Reading the interface of a minibinder for a Hungatella IrrE-like protein

The target is an IrrE N-terminal-like domain-containing protein from Hungatella, possibly just one domain of it.

Target sequence: MDLVPLYECIYNIYKKYNIKKFPIDCFELVEKCGYKIKEFSDLTVKKQKAFIELSEDACLIDDTLYYIEHSVYGRIKFSIAHELGHIFLNTDSEDDADNFASHFLAPRIMIHKYRCETADQIHEIFGLSYKASNKALVDYREWYKNIAQTTHRPSAPERQLELFMEKVCHANTNSEEIEEEGDYELTPKEIYADIRRTLKAGLPLSPKYASLFRMYRKMGLK

Its site includes nonpolar residues (L43, A50, F51, L54, I61), the aromatic Y66, and a stretch running through T44, V45, K46 and K47. It also has acidic residues (D62, E83, E94, D95, D98) and the histidine H86. The binder is a helical protein of 90 residues.

Starting binder: SLLDIDNPEGMSAARQRRLMIAIVAEIKRRGASRDTLRRARILALRWILSVKDNSNTADDNEADVDNSPETIQAGARVIRALQRMLRAVQ

Modelled complex:
Amino acid sequence: MDLVPLYECIYNIYKKYNIKKFPIDCFELVEKCGYKIKEFSDLTVKKQKAFIELSEDACLIDDTLYYIEHSVYGRIKFSIAHELGHIFLNTDSEDDADNFASHFLAPRIMIHKYRCETADQIHEIFGLSYKASNKALVDYREWYKNIAQTTHRPSAPERQLELFMEKVCHANTNSEEIEEEGDYELTPKEIYADIRRTLKAGLPLSPKYASLFRMYRKMGLK
Amino acid sequence: SLLDIDNPEGMSAARQRRLMIAIVAEIKRRGASRDTLRRARILALRWILSVKDNSNTADDNEADVDNSPETIQAGARVIRALQRMLRAVQ
């Protein structure tokens, strides 16, 4: 699946519904989208049995989300995001809906920003089940590797999502992964923008960036 | 066999529900794609949820489902669609 249109979609959703914290409240999101919510216990016994026989933790039928109130919350959250993937991507593909749910709930650029090294960290920050967190960690490592081998930087919508979610950050944005790309080239304007962003966040500059900042100010960059 | 049932209109809504569940289970057992299984599940659930239950409690011995001609006809259409999906899984 191409990540650029996927993250364009994800960023637009975060912006439209003002999603600014993790873990995402999927029930609040479903209500903001205009759907009704029903617990399985609100259904007759026969209908509850049908859902159990058909092995659904949550499903969106017409204008109503139905869910099993005693299921593991991380699993319900993923099921809701999966159903939203069918809607927002306008797809019948289960694989696309799963891929949407994983990236929407735990964007790889945010896994990187929070410096997650373990599935436990992903689980605690993003609220995914342990199984989904392990998959997201493996996929995050591939995401990072692919960027390091191609563009040397995340796509525009991925960076827009990061900036939208931004809180006051540490100046550790120059991690080893970012500095390892031999063919990676930033223009002076791009470097200067990174420096200004770091200073605005109240974080110290690396010695390399401090030297560049002094040089760029003498040159009159804005 | 689930494919040999040729008069779903002759069944009560309760029997139609049980048949739908059985066909979906067989679609899964035969290793249908996740996309096919999702379509089958949604098709069955949409009808099942739409059927009026004249008894809303397990204590009511009048636990009849709505057997109106419209409900039975709609259920029959679902069963035939599920049967087509089951044939296609092979």

Every structure and outcome here is computed by a model, and none has been tested in the laboratory. Mutations always refer to the binder, and each mutant is compared with the parent, the best design so far.

Problem. Take R38W+R46V, both in helix 2. Binder R38 forms salt bridges with target E83 and E94 and a hydrogen bond with H86, while R46 packs on target I61 and pairs with D62. What happens when both charges go?

Solution. The mutant is far inferior by the score. W38 rests against target H86, D92 and E94, and V46 still touches I61, but the salt bridges are gone. Nonpolar packing probably compensates poorly beside these acids, though the blame cannot be divided between the mutations.

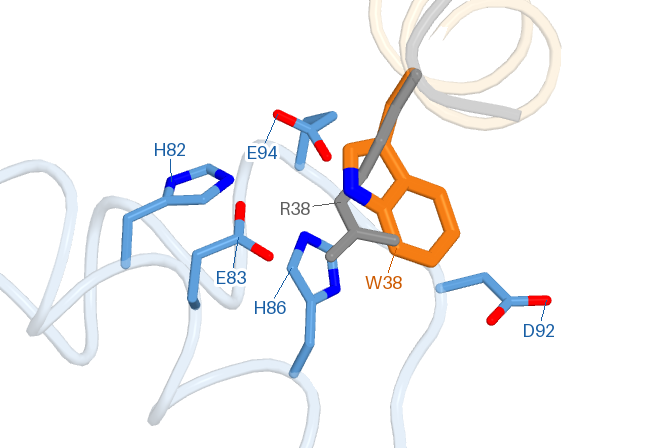
R38W is shown near target E83, H86 and E94, with the old side chain gray, the new one orange and target residues blue. Each close-up shows one of several predicted models, with close polar atoms joined by dashes; the text counts only contacts that most of the models share.

Problem. Binder I21, in helix 1, lies against target A50 and E53. L49, in helix 2, sits among target L43, K47, F51, I61 and Y66, and its backbone hydrogen-bonds to K47. How does I21K+L49R fare?

Solution. It is far inferior, and the model cannot place it on the target with confidence. Putting a charge into the largely nonpolar pocket around position 49 is a plausible cause, but K21 may contribute.

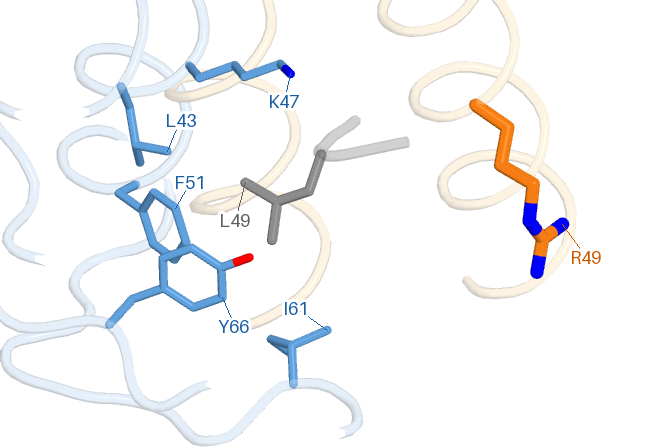
L49R, overlaid on the parent's pose, is shown with target L43, K47, F51, I61 and Y66.

Problem. In helix 2, binder R34 makes salt bridges with target E94, D95 and D98, and L45 touches target F51 and L54. What should we expect of R34Q+L45F?

Solution. By the score, this mutant is inferior. Q34 retains only packing on target E94, while F45 keeps the leucine's partners. New contacts from binder R41 to target E56 and from binder T57 to target K46 do not rescue it. Lost charge pairing is the likelier explanation, although the larger ring could also matter.

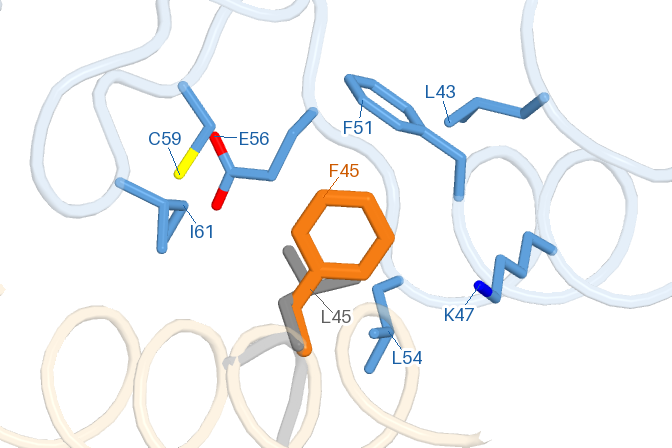
L45F is shown with target F51, L54 and I61.

Problem. Now consider L45M+V51E+N56T. Binder L45 contacts target F51 and L54. In the loop after helix 2, V51 makes a backbone hydrogen bond to target K47, and N56 grazes target T44. Does the score move?

Solution. The mutant is about level with the parent, which stays. M45 keeps the same partners, E51 keeps the backbone bond, and T56 brushes target V45. Methionine is a flexible stand-in for leucine, and a backbone bond can survive a change of side chain, which may explain the tolerance.

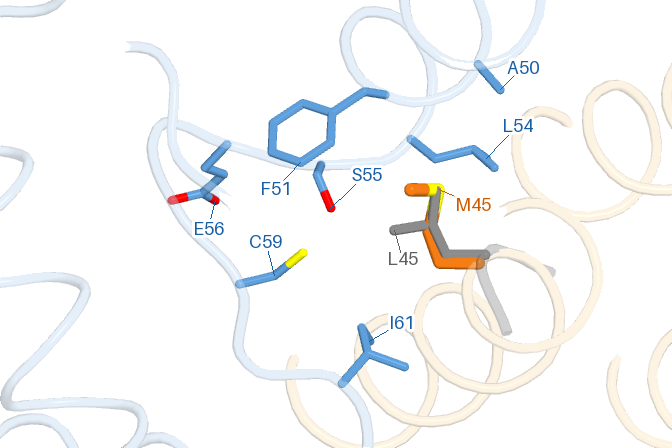
L45M is shown with target A50, F51, L54 and I61.

Problem. Binder R38 engages target E83, H86 and E94, V51 bonds through its backbone to target K47, and the loop residue A63 has no lasting contact. Where does R38L+V51L+A63G land?

Solution. Far below the parent by the score, with no reliable pose. Leucine cannot hydrogen-bond to the acids around position 38, and glycine may loosen the loop, but no single cause is established.

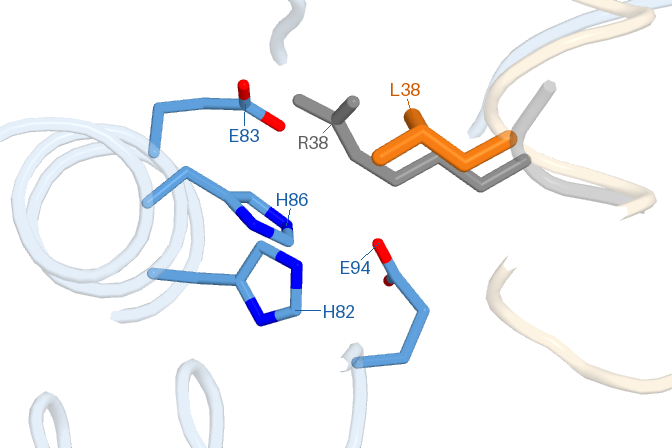
R38L is shown with target H82, E83, H86 and E94.

Problem. R38T+L49M changes both the arginine that meets target E83, H86 and E94 and the leucine in the pocket of target L43, K47, F51, I61 and Y66. What is the result?

Solution. The score is essentially unchanged, and the parent is kept. T38 hydrogen-bonds to target E94 and packs against it. M49 keeps the backbone bond and the pocket contacts, except that with target I61. The salt bridges at 38 thus appear dispensable in this combination, perhaps because threonine, unlike leucine or tryptophan, is both small and polar.

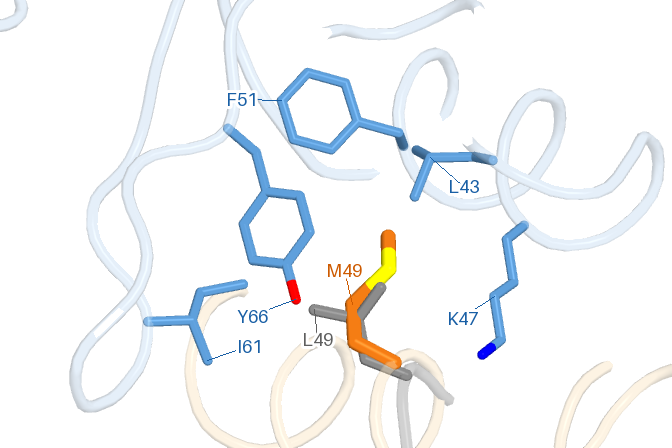
L49M is shown with target L43, K47, F51, I61 and Y66.

Problem. Binder I21 touches target A50 and E53, I42 in helix 2 touches target I61, and L49 occupies the pocket beside target F51. How does I21V+I42R+L49N compare?

Solution. This mutant is far inferior, and its placement is too uncertain for contacts to be read. Arginine and asparagine both bring polar groups to nonpolar surface, which probably costs packing. The shorter V21 may add to the loss.

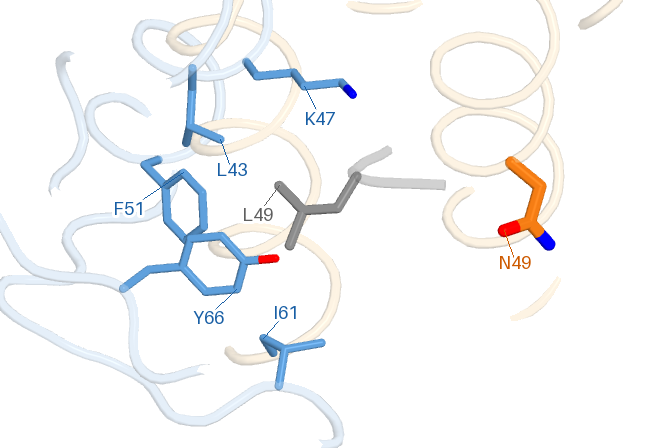
L49N, overlaid on the parent's pose, is shown with target L43, K47, F51, I61 and Y66.

Problem. Binder R17, in helix 1, packs against target K46, R46 meets target I61 and D62, and the loop residue D53 rests on target T44. What does R17K+R46Y+D53N do?

Solution. The score marks it as far inferior. K17 only skims target K46 and A50, and N53 only skims T44 and K46. Y46 touches target I61 but has no salt bridge to D62, and binder L49 loses I61. As with R46V, removing that charge pair accompanies a large drop, which suggests it matters without proving it.

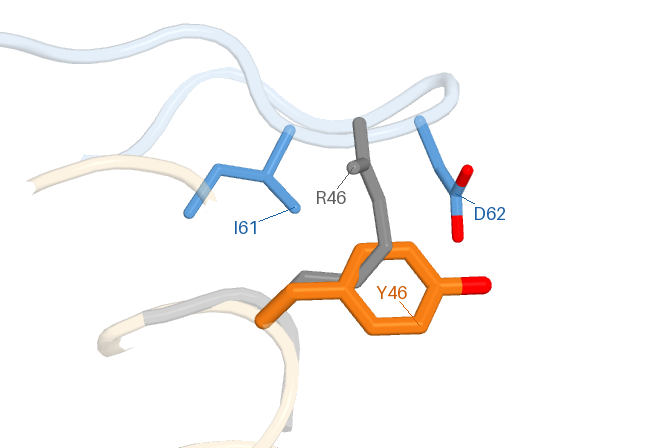
R46Y is shown with target I61 and D62.

Problem. Try L49F+D59E. Binder L49 is surrounded by target L43, K47, F51, I61 and Y66, while D59, in the loop, makes no steady contact. Which way does the score go?

Solution. The mutant is superior and becomes the parent. F49 keeps all the leucine's contacts, and E59 makes a backbone hydrogen bond to target K46. Binder T57 bonds to K46 too, and N56 packs on target T44 and bonds to the backbone of V45. Meanwhile binder L45 loses target F51, and binder R46 loses I61. The ring may fill the pocket better and the loop may settle against the target, but the mutations share the credit.

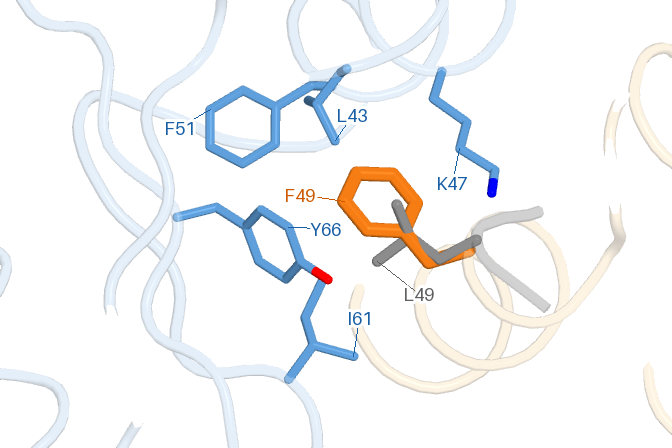
L49F is shown with target L43, K47, F51, I61 and Y66.

Problem. Binder R34 faces the acids around target E94, D95 and D98, and D53 now hydrogen-bonds to target T44 as well as packing on it. What follows from R34W+D53E?

Solution. A far inferior design. E53 keeps its hold on target T44 and also touches K46, but W34 leaves the acids for H86. Binder R38 then loses its contacts with E94 and its hydrogen bond to H86. The bulky ring seems to disturb its neighbor as well as giving up a charge.

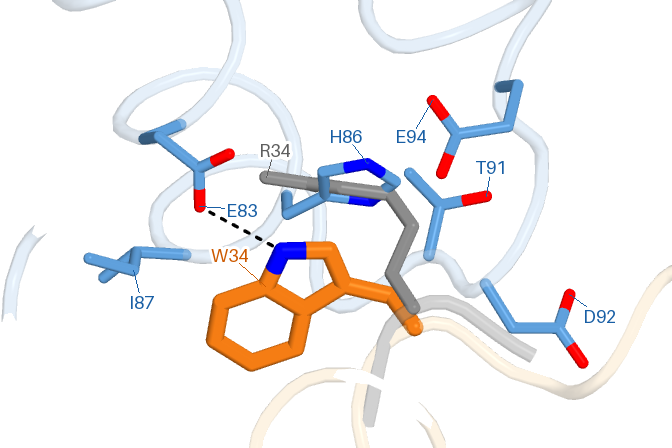
R34W, with the parent overlaid on the mutant's pose, is shown with target E83, H86, D92 and E94.

Problem. Binder M20 and I23, in helix 1, and N61, in the loop, make no steady contact with the target. What comes of M20L+I23L+N61T?

Solution. By the score it is superior, so it becomes the parent. The new residues have no steady contacts either, so the interface does not explain the gain. Leucine favors helices and might steady the binder's own fold.

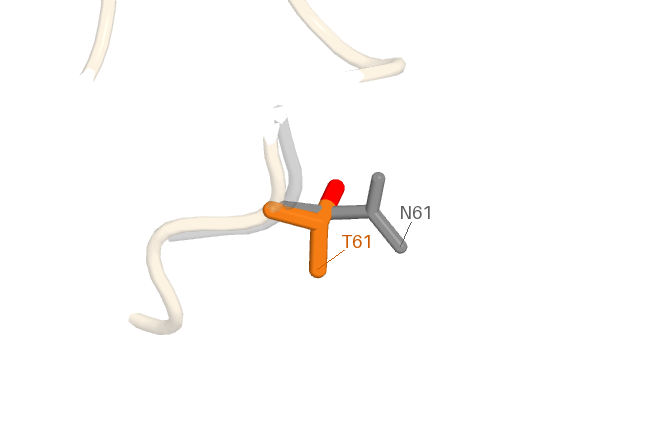
N61T is shown, with no target residue close enough to draw.

Problem. Binder W47, in helix 2, and A74 and I79, in helix 3, also lack regular target contact. How does W47Y+A74R+I79V do?

Solution. It is inferior to the parent. None of the replacements engages the target, leaving no explanation in the contacts. Smaller side chains at 47 and 79 might weaken packing within the binder.

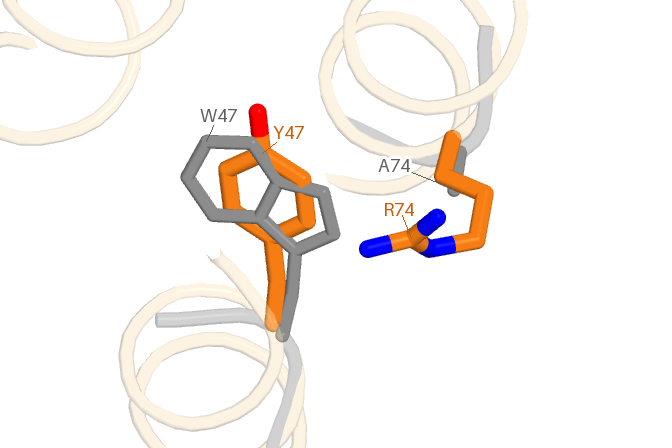
W47Y and A74R are shown, with no target residue close enough to draw.

Problem. N7F+G10K+I27M alters two loop residues near the binder's N terminus and one in helix 1, none in steady contact with the target. What is your guess?

Solution. The score finds it inferior. The new side chains stay off the interface, while binder L45, R46 and D53 gain packing on target A50, I61 and K46 respectively. Added contacts evidently do not guarantee improvement, and the cause is unclear.

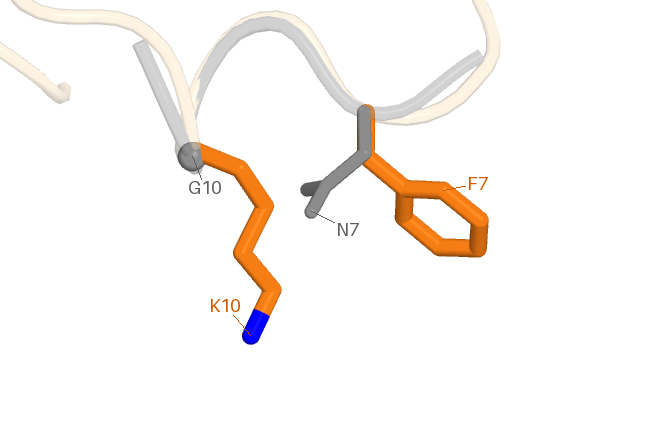
N7F and G10K are shown, with no target residue close enough to draw.

Problem. Binder D6 in the N-terminal loop, K28 in helix 1 and L43 in helix 2 have no persistent target partners. What about D6K+K28E+L43A?

Solution. This mutant comes out inferior. The mutated positions still make no steady contact, although binder S55 gains a backbone hydrogen bond to target K46. Reversed charges or the loss of leucine's bulk might unsettle the fold, but that is conjecture.

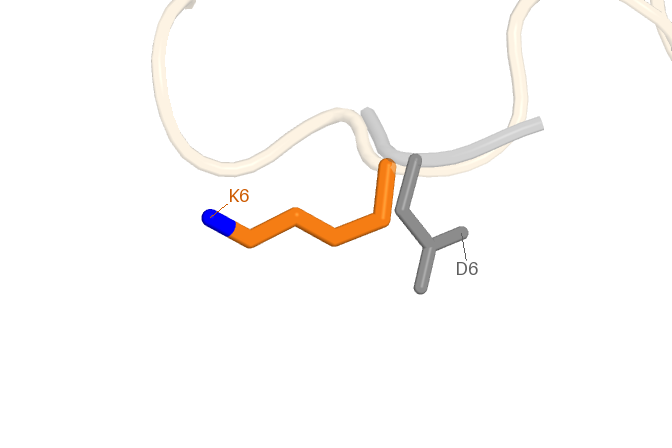
D6K is shown, with no target residue close enough to draw.

Problem. Binder N7 has no steady contact, and the loop residue S55 lightly touches target K46. How does N7F+S55T rank?

Solution. It is inferior by the score. T55 still only grazes target K46, F7 finds no partner, and binder R46 regains target I61. The contacts offer no reason. Both mutants containing N7F fall behind, perhaps because it exposes a nonpolar ring, but it is never tested alone.

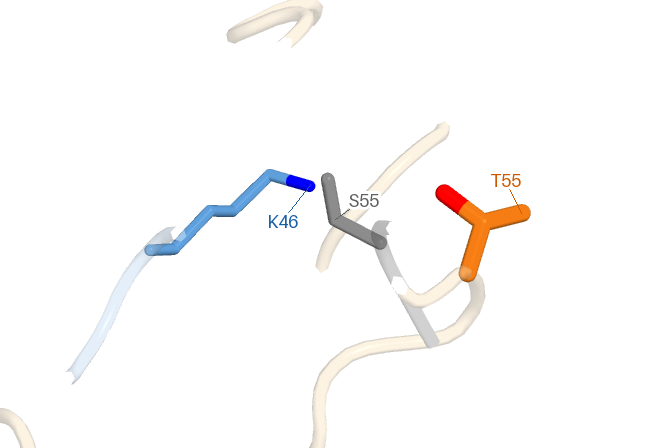
S55T is shown with target K46.

The best design carries L49F+D59E and M20L+I23L+N61T. It is far superior to the start by the score, and its interface is predicted with confidence.

Final binder: SLLDIDNPEGMSAARQRRLLIALVAEIKRRGASRDTLRRARILALRWIFSVKDNSNTAEDTEADVDNSPETIQAGARVIRALQRMLRAVQ

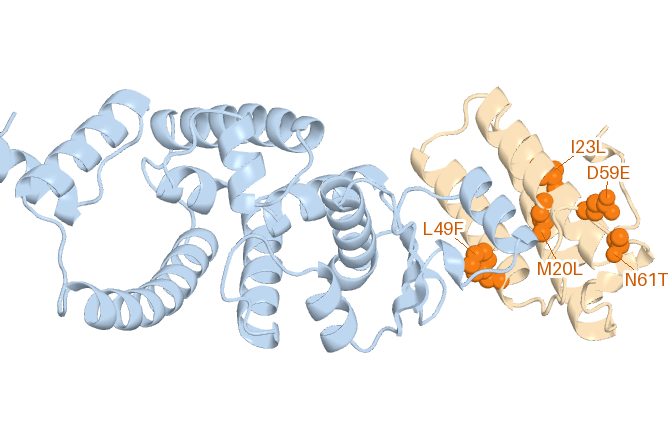
The final complex is shown with the target pale blue, the binder pale orange and side chains that differ from the start as orange spheres.

What does this target want? The predictions favor a large nonpolar residue at binder position 49, in the pocket of target L43, K47, F51, I61 and Y66. The best design has phenylalanine there, and leucine or methionine appears workable. Binder I21, V24, L45 and I48 extend the nonpolar cover over target A50, L54 and I61, with methionine tolerated at 45.

Against the acids, the predictions favor keeping binder R34 for target D95 and D98, and binder R46 for D62. Position 38 seems to need a polar group for target E94, either arginine or, at least alongside M49, threonine. The binder's loop contributes backbone hydrogen bonds from positions 51 and 59 to target K47 and K46, while binder D53 holds target T44.

The predictions argue against polar or charged residues at binder 49, and against nonpolar or aromatic replacements at 34, 38 and 46. They also counsel care away from the interface, where mutations move the score in both directions. Since every mutant combines mutations, each of these preferences remains an inference.